A nanobody against ribosomal protein uL24

The surface this nanobody covers is a patch of mostly hydrophobic strand residues, bordered by loops rich in lysine and arginine. It belongs to the large ribosomal subunit protein uL24, from the Terrabacteria group.

Target sequence: MRPKVHVKKGDEVLVIAGKDKGKRGKVQAVFPKEGRVIVEGVNIVKRHVRPNPQMMQGGIIEKPAPIHASNVMIWCSNCNAPRRINKRSENGKKVRVCNKCGTSFDD

Starting nanobody: QLQLVESGGGLVQAGGSMRLSCAASGFSDDIAFGWHRQAPGKQRELVAKIYITVIEYDDSVKGRFTISRDNTKNTVYLQMNSLKVEDTAVYYCAAGDIRDWDNFDYWGQGTQVTVSS

The predicted pose of the binder on its target:
Amino acid sequence: MRPKVHVKKGDEVLVIAGKDKGKRGKVQAVFPKEGRVIVEGVNIVKRHVRPNPQMMQGGIIEKPAPIHASNVMIWCSNCNAPRRINKRSENGKKVRVCNKCGTSFDD
Amino acid sequence: QLQLVESGGGLVQAGGSMRLSCAASGFSDDIAFGWHRQAPGKQRELVAKIYITVIEYDDSVKGRFTISRDNTKNTVYLQMNSLKVEDTAVYYCAAGDIRDWDNFDYWGQGTQVTVSS
Repeated sequence: MRPKVHVKKGDEVLVIAGKDKGKRGKVQAVFPKEGRVIVEGVNIVKRHVRPNPQMMQGGIIEKPAPIHASNVMIWCSNCNAPRRINKRSENGKKVRVCNKCGTSFDD
Repeated sequence: QLQLVESGGGLVQAGGSMRLSCAASGFSDDIAFGWHRQAPGKQRELVAKIYITVIEYDDSVKGRFTISRDNTKNTVYLQMNSLKVEDTAVYYCAAGDIRDWDNFDYWGQGTQVTVSS
């Protein structure tokens, strides 16, 4: 279990690079081996779905696509700001905390 | 090539309004901007900072001051309303990397704001 991504599913993040800079959203999925994440409302792509047995009419659907984890910073709700993550040992486990106020991002 | 040039300062009566401008050229998209002020004999203090939609104000100016950015003019503004004598200071425009939200690496020369009673 080697962490390759600094954020986890459920974290709120701020996008700091790419076309979606300035957007905030919750992490929906993490792909540790690729170093990528899916963020709610970020990198929305349109796919044309051709008619098929499950969707006889076809159409256009929109879904968030992965972005590099380096393009996001965790959002600290206590500071109301984007922050870096420090690690603290608590009862033998590493806990991710805000580098400024010390609030835990893990629960 | 990186430049921060403040303008718009001067003398204003208490209760009045004033708009400061900061012409910001040569900065990349991952830059946060801020306004700081320094009154005589005091330390420089944060007034406001902005990165795209993320905005922070010092408590002493909330509801009275508004920071904004016009990307088409590469200009950062500070709209100051309901000015008080204690708002008298030199106001500095600053820029820093969003990855270090609490720090600013680039500073303008400053513009004097004087609020008379």

Numbering runs sequentially along each chain, without an antibody scheme. The target's strands offer L14, G22, M73, W75, A81 and P82, and its loops add I16 and the positively charged K21, R83, R84 and K100. Every structure and every effect on binding here is computed rather than measured. Each variant is made from the best design so far, called the parent, and compared with it.

1. What happens if the binder's CDR3 takes R99E and D100E together? The pair is predicted to diminish binding sharply. In the parent, R99 rests against the target's I16 and makes a backbone hydrogen bond to its R84, which D100 only grazes. The variant cannot be placed reliably on the target. Losing the arginine's fit against I16 may be responsible, but this variant cannot separate the two changes.

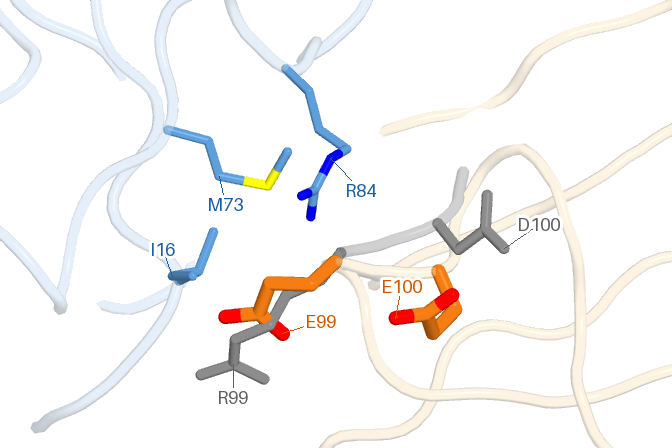
R99E and D100E near the target's I16, M73 and R84, with old side chains in gray, new ones in orange and target residues in blue. Dashes in these pictures mark polar contacts in a single prediction; the text goes by what most predictions agree on, which may be fewer bonds.

2. What does D100E do alone? This variant is more likely to bind, by the model, and becomes the parent. Glutamate is one carbon longer than aspartate, and the glancing contact with the target's R84 becomes a salt bridge. Elsewhere, the binder's D30 gains a salt bridge with the target's K21, although T53 loses a hydrogen bond and K49 approaches the target's like-charged R83. The result points to R99E as the likely trouble in the first variant.

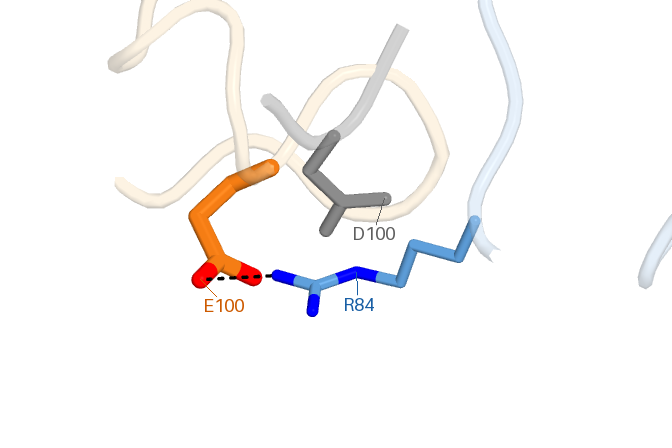
D100E beside the target's R84.

3. How does D30N, in CDR1, fare? It is predicted to diminish binding, so D30 stays. The aspartate lies against the target's K21 and pairs with its charge, whereas asparagine only brushes K21 and I16. A few CDR3 contacts shift as well, but since the two side chains are nearly the same size, the missing charge is the simplest explanation.

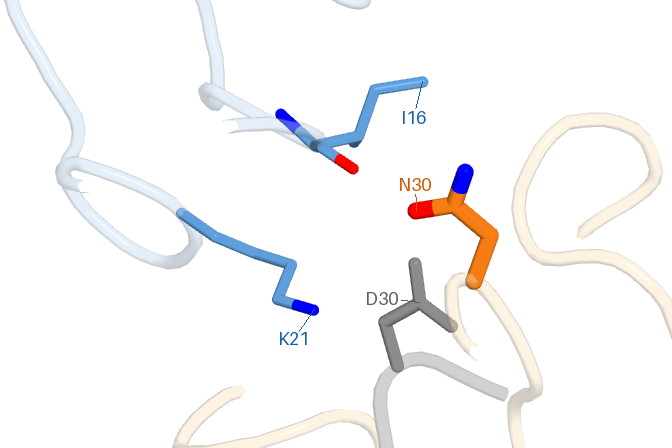
D30N with the target's I16 and K21, the old binder laid onto the new pose.

4. And if CDR2 takes Y51D? By the model, the variant is far less likely to bind. The tyrosine leans on the target's L14 and hydrogen bonds to the backbone of its I16, but with aspartate no dependable complex emerges. Although the target is positively charged overall, this spot is hydrophobic, and a short acid probably gives up its water here for little in return.

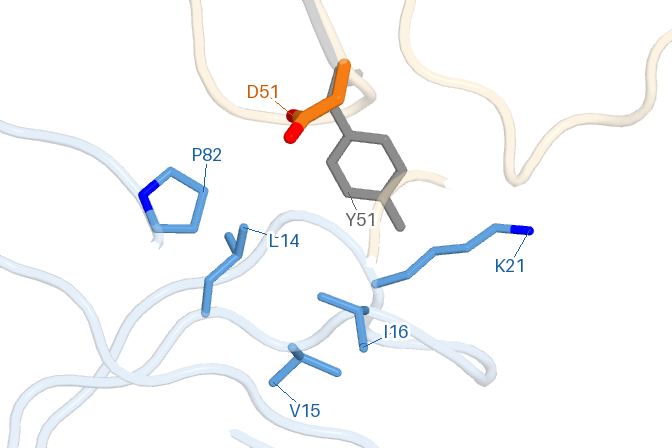
Y51D near the target's L14, I16 and K21, the variant laid onto the parent's pose.

5. What comes of pairing E100D with D105A? Together they are predicted to boost binding, and both are carried forward. The restored aspartate keeps the glutamate's salt bridge to the target's R84, while binder position 105 has no steady contact before or after. This variant differs from the start only by D105A, which suggests that the alanine helps indirectly. The contacts do not explain how.

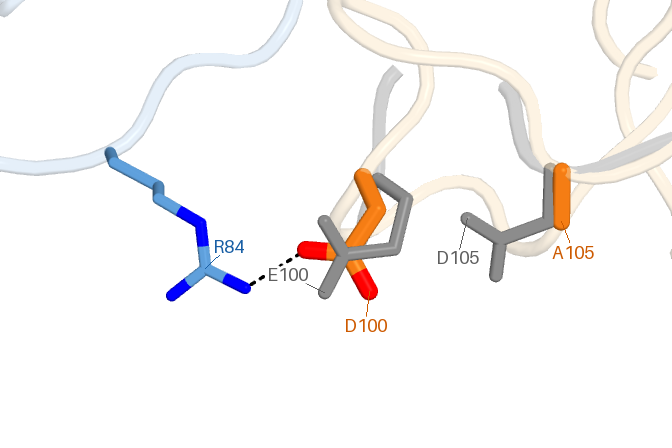
E100D and D105A, with the target's R84.

6. What does the interface make of V54W? The change is predicted to diminish binding greatly. The binder's valine sits against the target's L14 and W75, and with tryptophan the nanobody finds no convincing position. Both side chains are hydrophobic, so the likely problem is size: a double ring may not fit where a small branched group does.

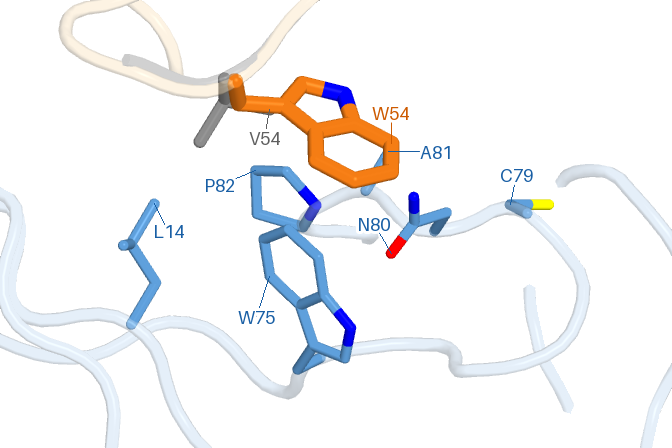
V54W among the target's L14, W75, A81 and P82, the variant laid onto the parent's pose.

7. How about I98F, in CDR3? This variant is much less likely to bind, by the model. The parent's isoleucine nestles among the target's I16, M73 and P82, whereas phenylalanine leaves the whole arrangement uncertain. A flat, rigid ring presumably cannot follow a surface that suits a compact aliphatic side chain.

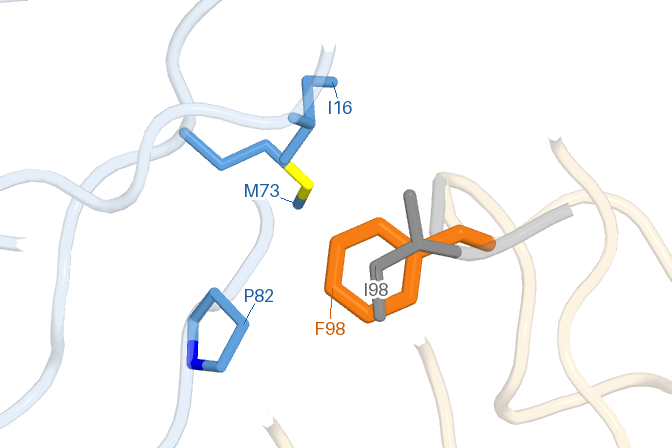
I98F with the target's I16, M73 and P82.

8. Back in CDR2, what follows from Y51W? It is predicted to boost binding, and the variant becomes the parent. Tyrosine's hydrogen bond to the backbone of the target's I16 goes, but tryptophan keeps the contact with L14 and spreads across I16, K21 and G22. The binder's D102 also regains a hydrogen bond to the target's N99. Taken with Y51D, this suggests that broad, nonpolar coverage matters more here than a polar contact.

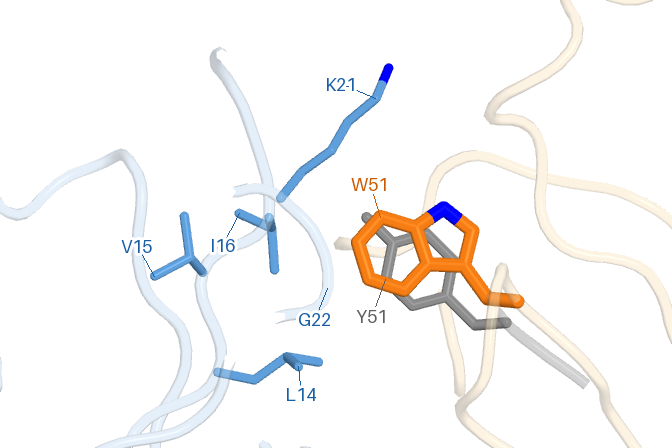
Y51W with the target's L14, I16, K21 and G22.

9. What if T53N and W101L arrive together? By the model, binding becomes less likely, and neither is kept. Asparagine hydrogen bonds to the backbone of the target's G22, which threonine hardly reaches. Leucine meets the target's M73 and R83, where tryptophan rested on P82, and the neighbouring binder residue D102 loses its links to the target's R83 and N99. The CDR3 losses may outweigh the new hydrogen bond, though neither change is tested alone.

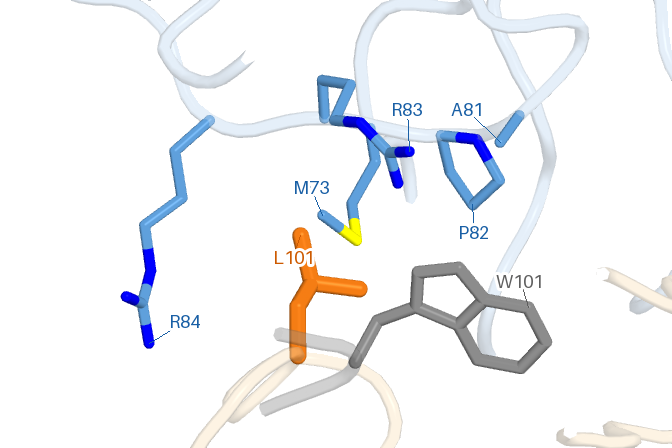
W101L near the target's M73, P82 and R83.

10. Does I52V make a difference? Predicted binding stays about the same, and the parent is retained. Valine touches the target's K21 as isoleucine does, and the binder's T53 picks up a hydrogen bond to the backbone of the target's G22. Isoleucine's extra carbon appears to contribute little.

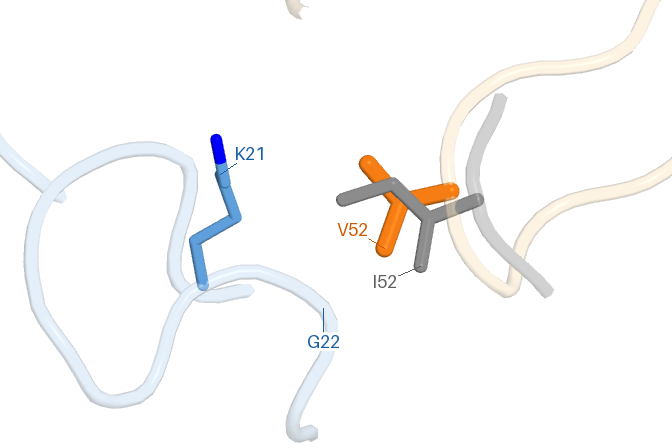
I52V beside the target's K21 and G22.

11. Where does D102L lead? It leads to a variant that is less likely to bind, by the model. The binder's aspartate forms a salt bridge with the target's R83 and a hydrogen bond with its N99. Leucine lies against the target's R83 and K100 but can make neither bond. On this charged edge, nonpolar contact seems a poor substitute for an opposite charge.

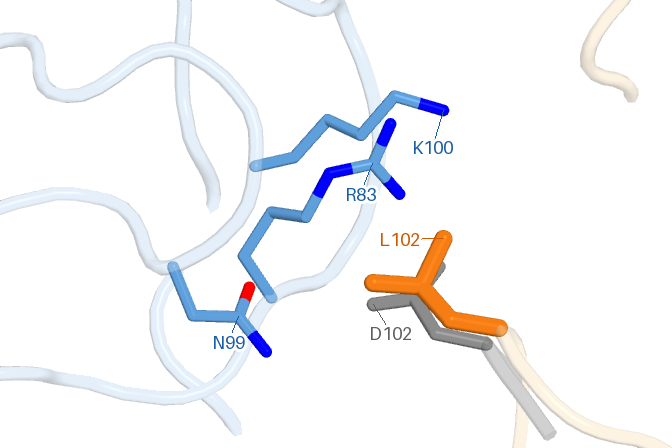
D102L with the target's R83, N99 and K100.

12. What should we expect of I98Y? It is predicted to diminish binding severely. In this parent the isoleucine contacts the target's I16, and with tyrosine there is no trustworthy placement of the binder. Phenylalanine behaves the same way, so the bulky ring they share is a likelier cause than the hydroxyl.

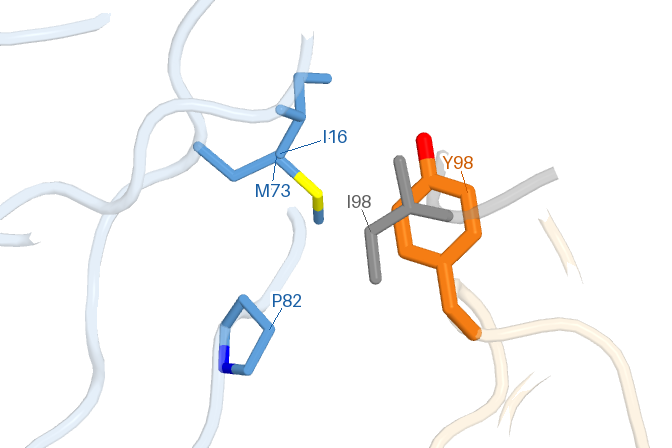
I98Y with the target's I16, M73 and P82.

13. And what of I52L? By the model, the variant is about as likely to bind as the parent, which stays. Leucine takes over isoleucine's contact with the target's K21. With valine also doing about equally well, the exact branching at this position seems unimportant.

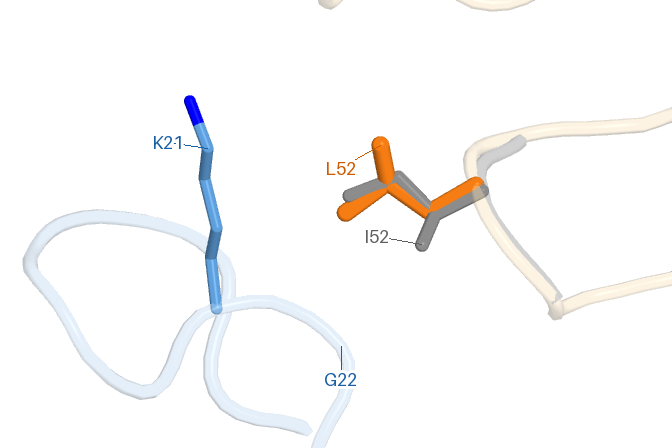
I52L beside the target's K21 and G22.

14. How do D30W and R99L work out in combination? They are predicted to diminish binding by a wide margin. The parent's D30 pairs with the target's K21, and its R99 contacts the target's I16 and R84, while the variant settles into no reliable complex. Losing the salt bridge would fit the result for D30N, and losing the arginine would fit the first variant, but the blame cannot be divided.

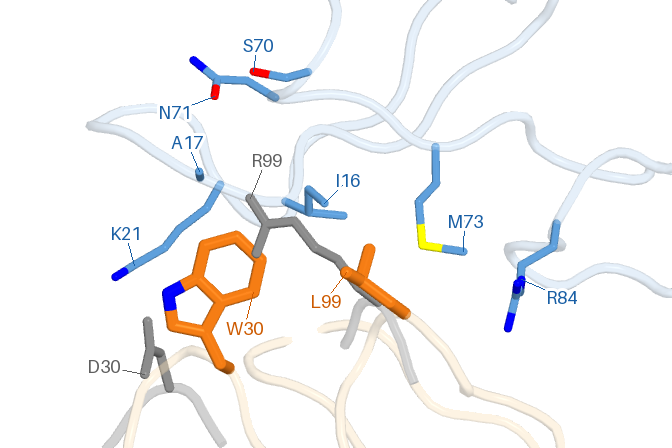
D30W and R99L near the target's I16, K21, S70 and R84.

15. What is the effect of W101I with D102Q? The model makes this variant far less likely to bind. The parent's two residues engage the target's P82, R83 and N99, and neither replacement holds any steady contact. A new salt bridge between the binder's E56 and the target's K100 apparently cannot make up for this part of CDR3 letting go.

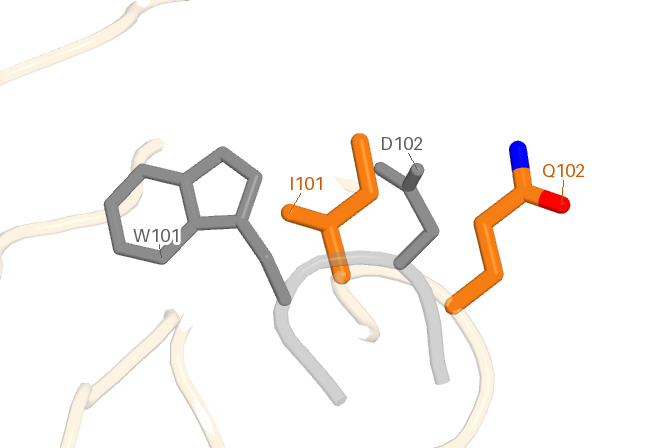
W101I and D102Q, the old binder laid onto the new pose, with no target residue close enough to be drawn.

16. What does W101M do by itself? It is predicted to diminish binding. Tryptophan lies on the target's P82, whereas methionine finds no lasting partner. The binder's D102, though unchanged, again loses its bonds to the target's R83 and N99. Aromatic rings stack well on proline, and this one probably also holds the loop where the adjacent aspartate can reach its partners.

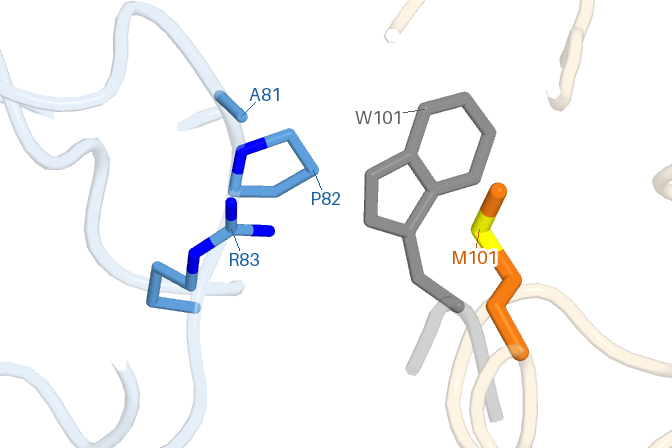
W101M with the target's A81, P82 and R83.

17. How does V54Y turn out? The variant is less likely to bind, by the model, and valine stays. Valine touches the target's L14, W75 and P82. Tyrosine keeps L14 and W75, adds G22 and R24, and hydrogen bonds to the G22 backbone, but it gives up P82. As with tryptophan, the larger side chain may disturb a close fit, which added contacts need not repay.

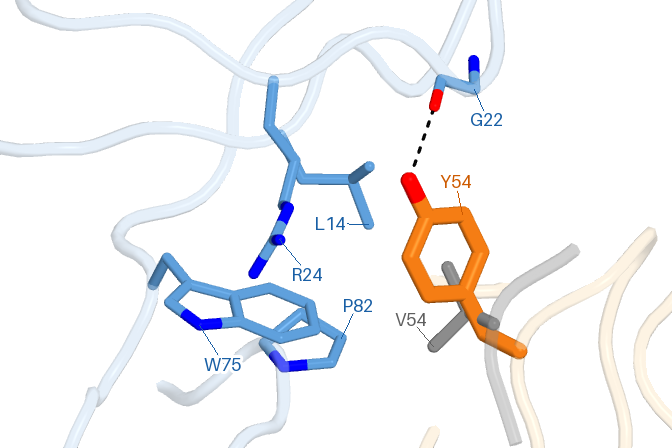
V54Y among the target's L14, G22, R24, W75 and P82.

The best design is variant 8, which differs from the start by Y51W and D105A and is, by the model, far more likely to bind.

Its sequence: QLQLVESGGGLVQAGGSMRLSCAASGFSDDIAFGWHRQAPGKQRELVAKIWITVIEYDDSVKGRFTISRDNTKNTVYLQMNSLKVEDTAVYYCAAGDIRDWDNFAYWGQGTQVTVSS

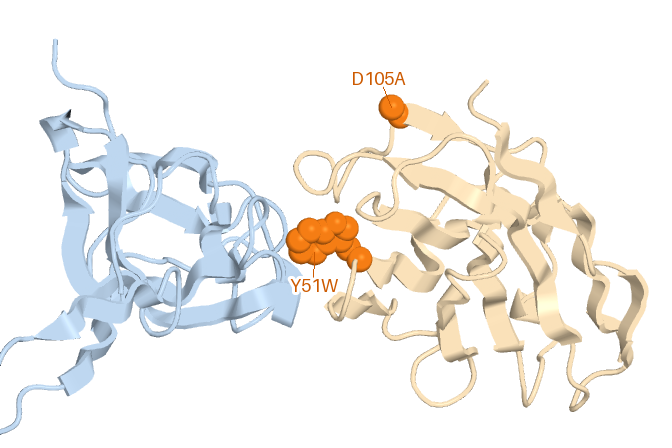
The whole final complex, with the target in pale blue, the binder in pale orange and the side chains that differ from the start as orange spheres.

So what does this target want from a binder? On the hydrophobic patch, the predictions favor matching size to each site. Tryptophan suits binder position 51, across the target's L14, I16, K21 and G22, and position 101, on its P82. Compact branched side chains suit position 54, against the target's L14 and W75, and position 98, against its I16. Position 52 accepts isoleucine, valine or leucine about equally.

Around that patch, the predictions favor acids that face particular positive charges: the binder's D30 with the target's K21, D102 with its R83, and aspartate or glutamate at 100 with its R84. They also favor keeping the binder's R99, although it is only ever changed alongside another residue, and alanine at 105, for reasons the contacts leave open. They weigh against aromatic rings at 54 or 98, an acid at 51, a smaller side chain at 101, and removing the charge at 30 or 102.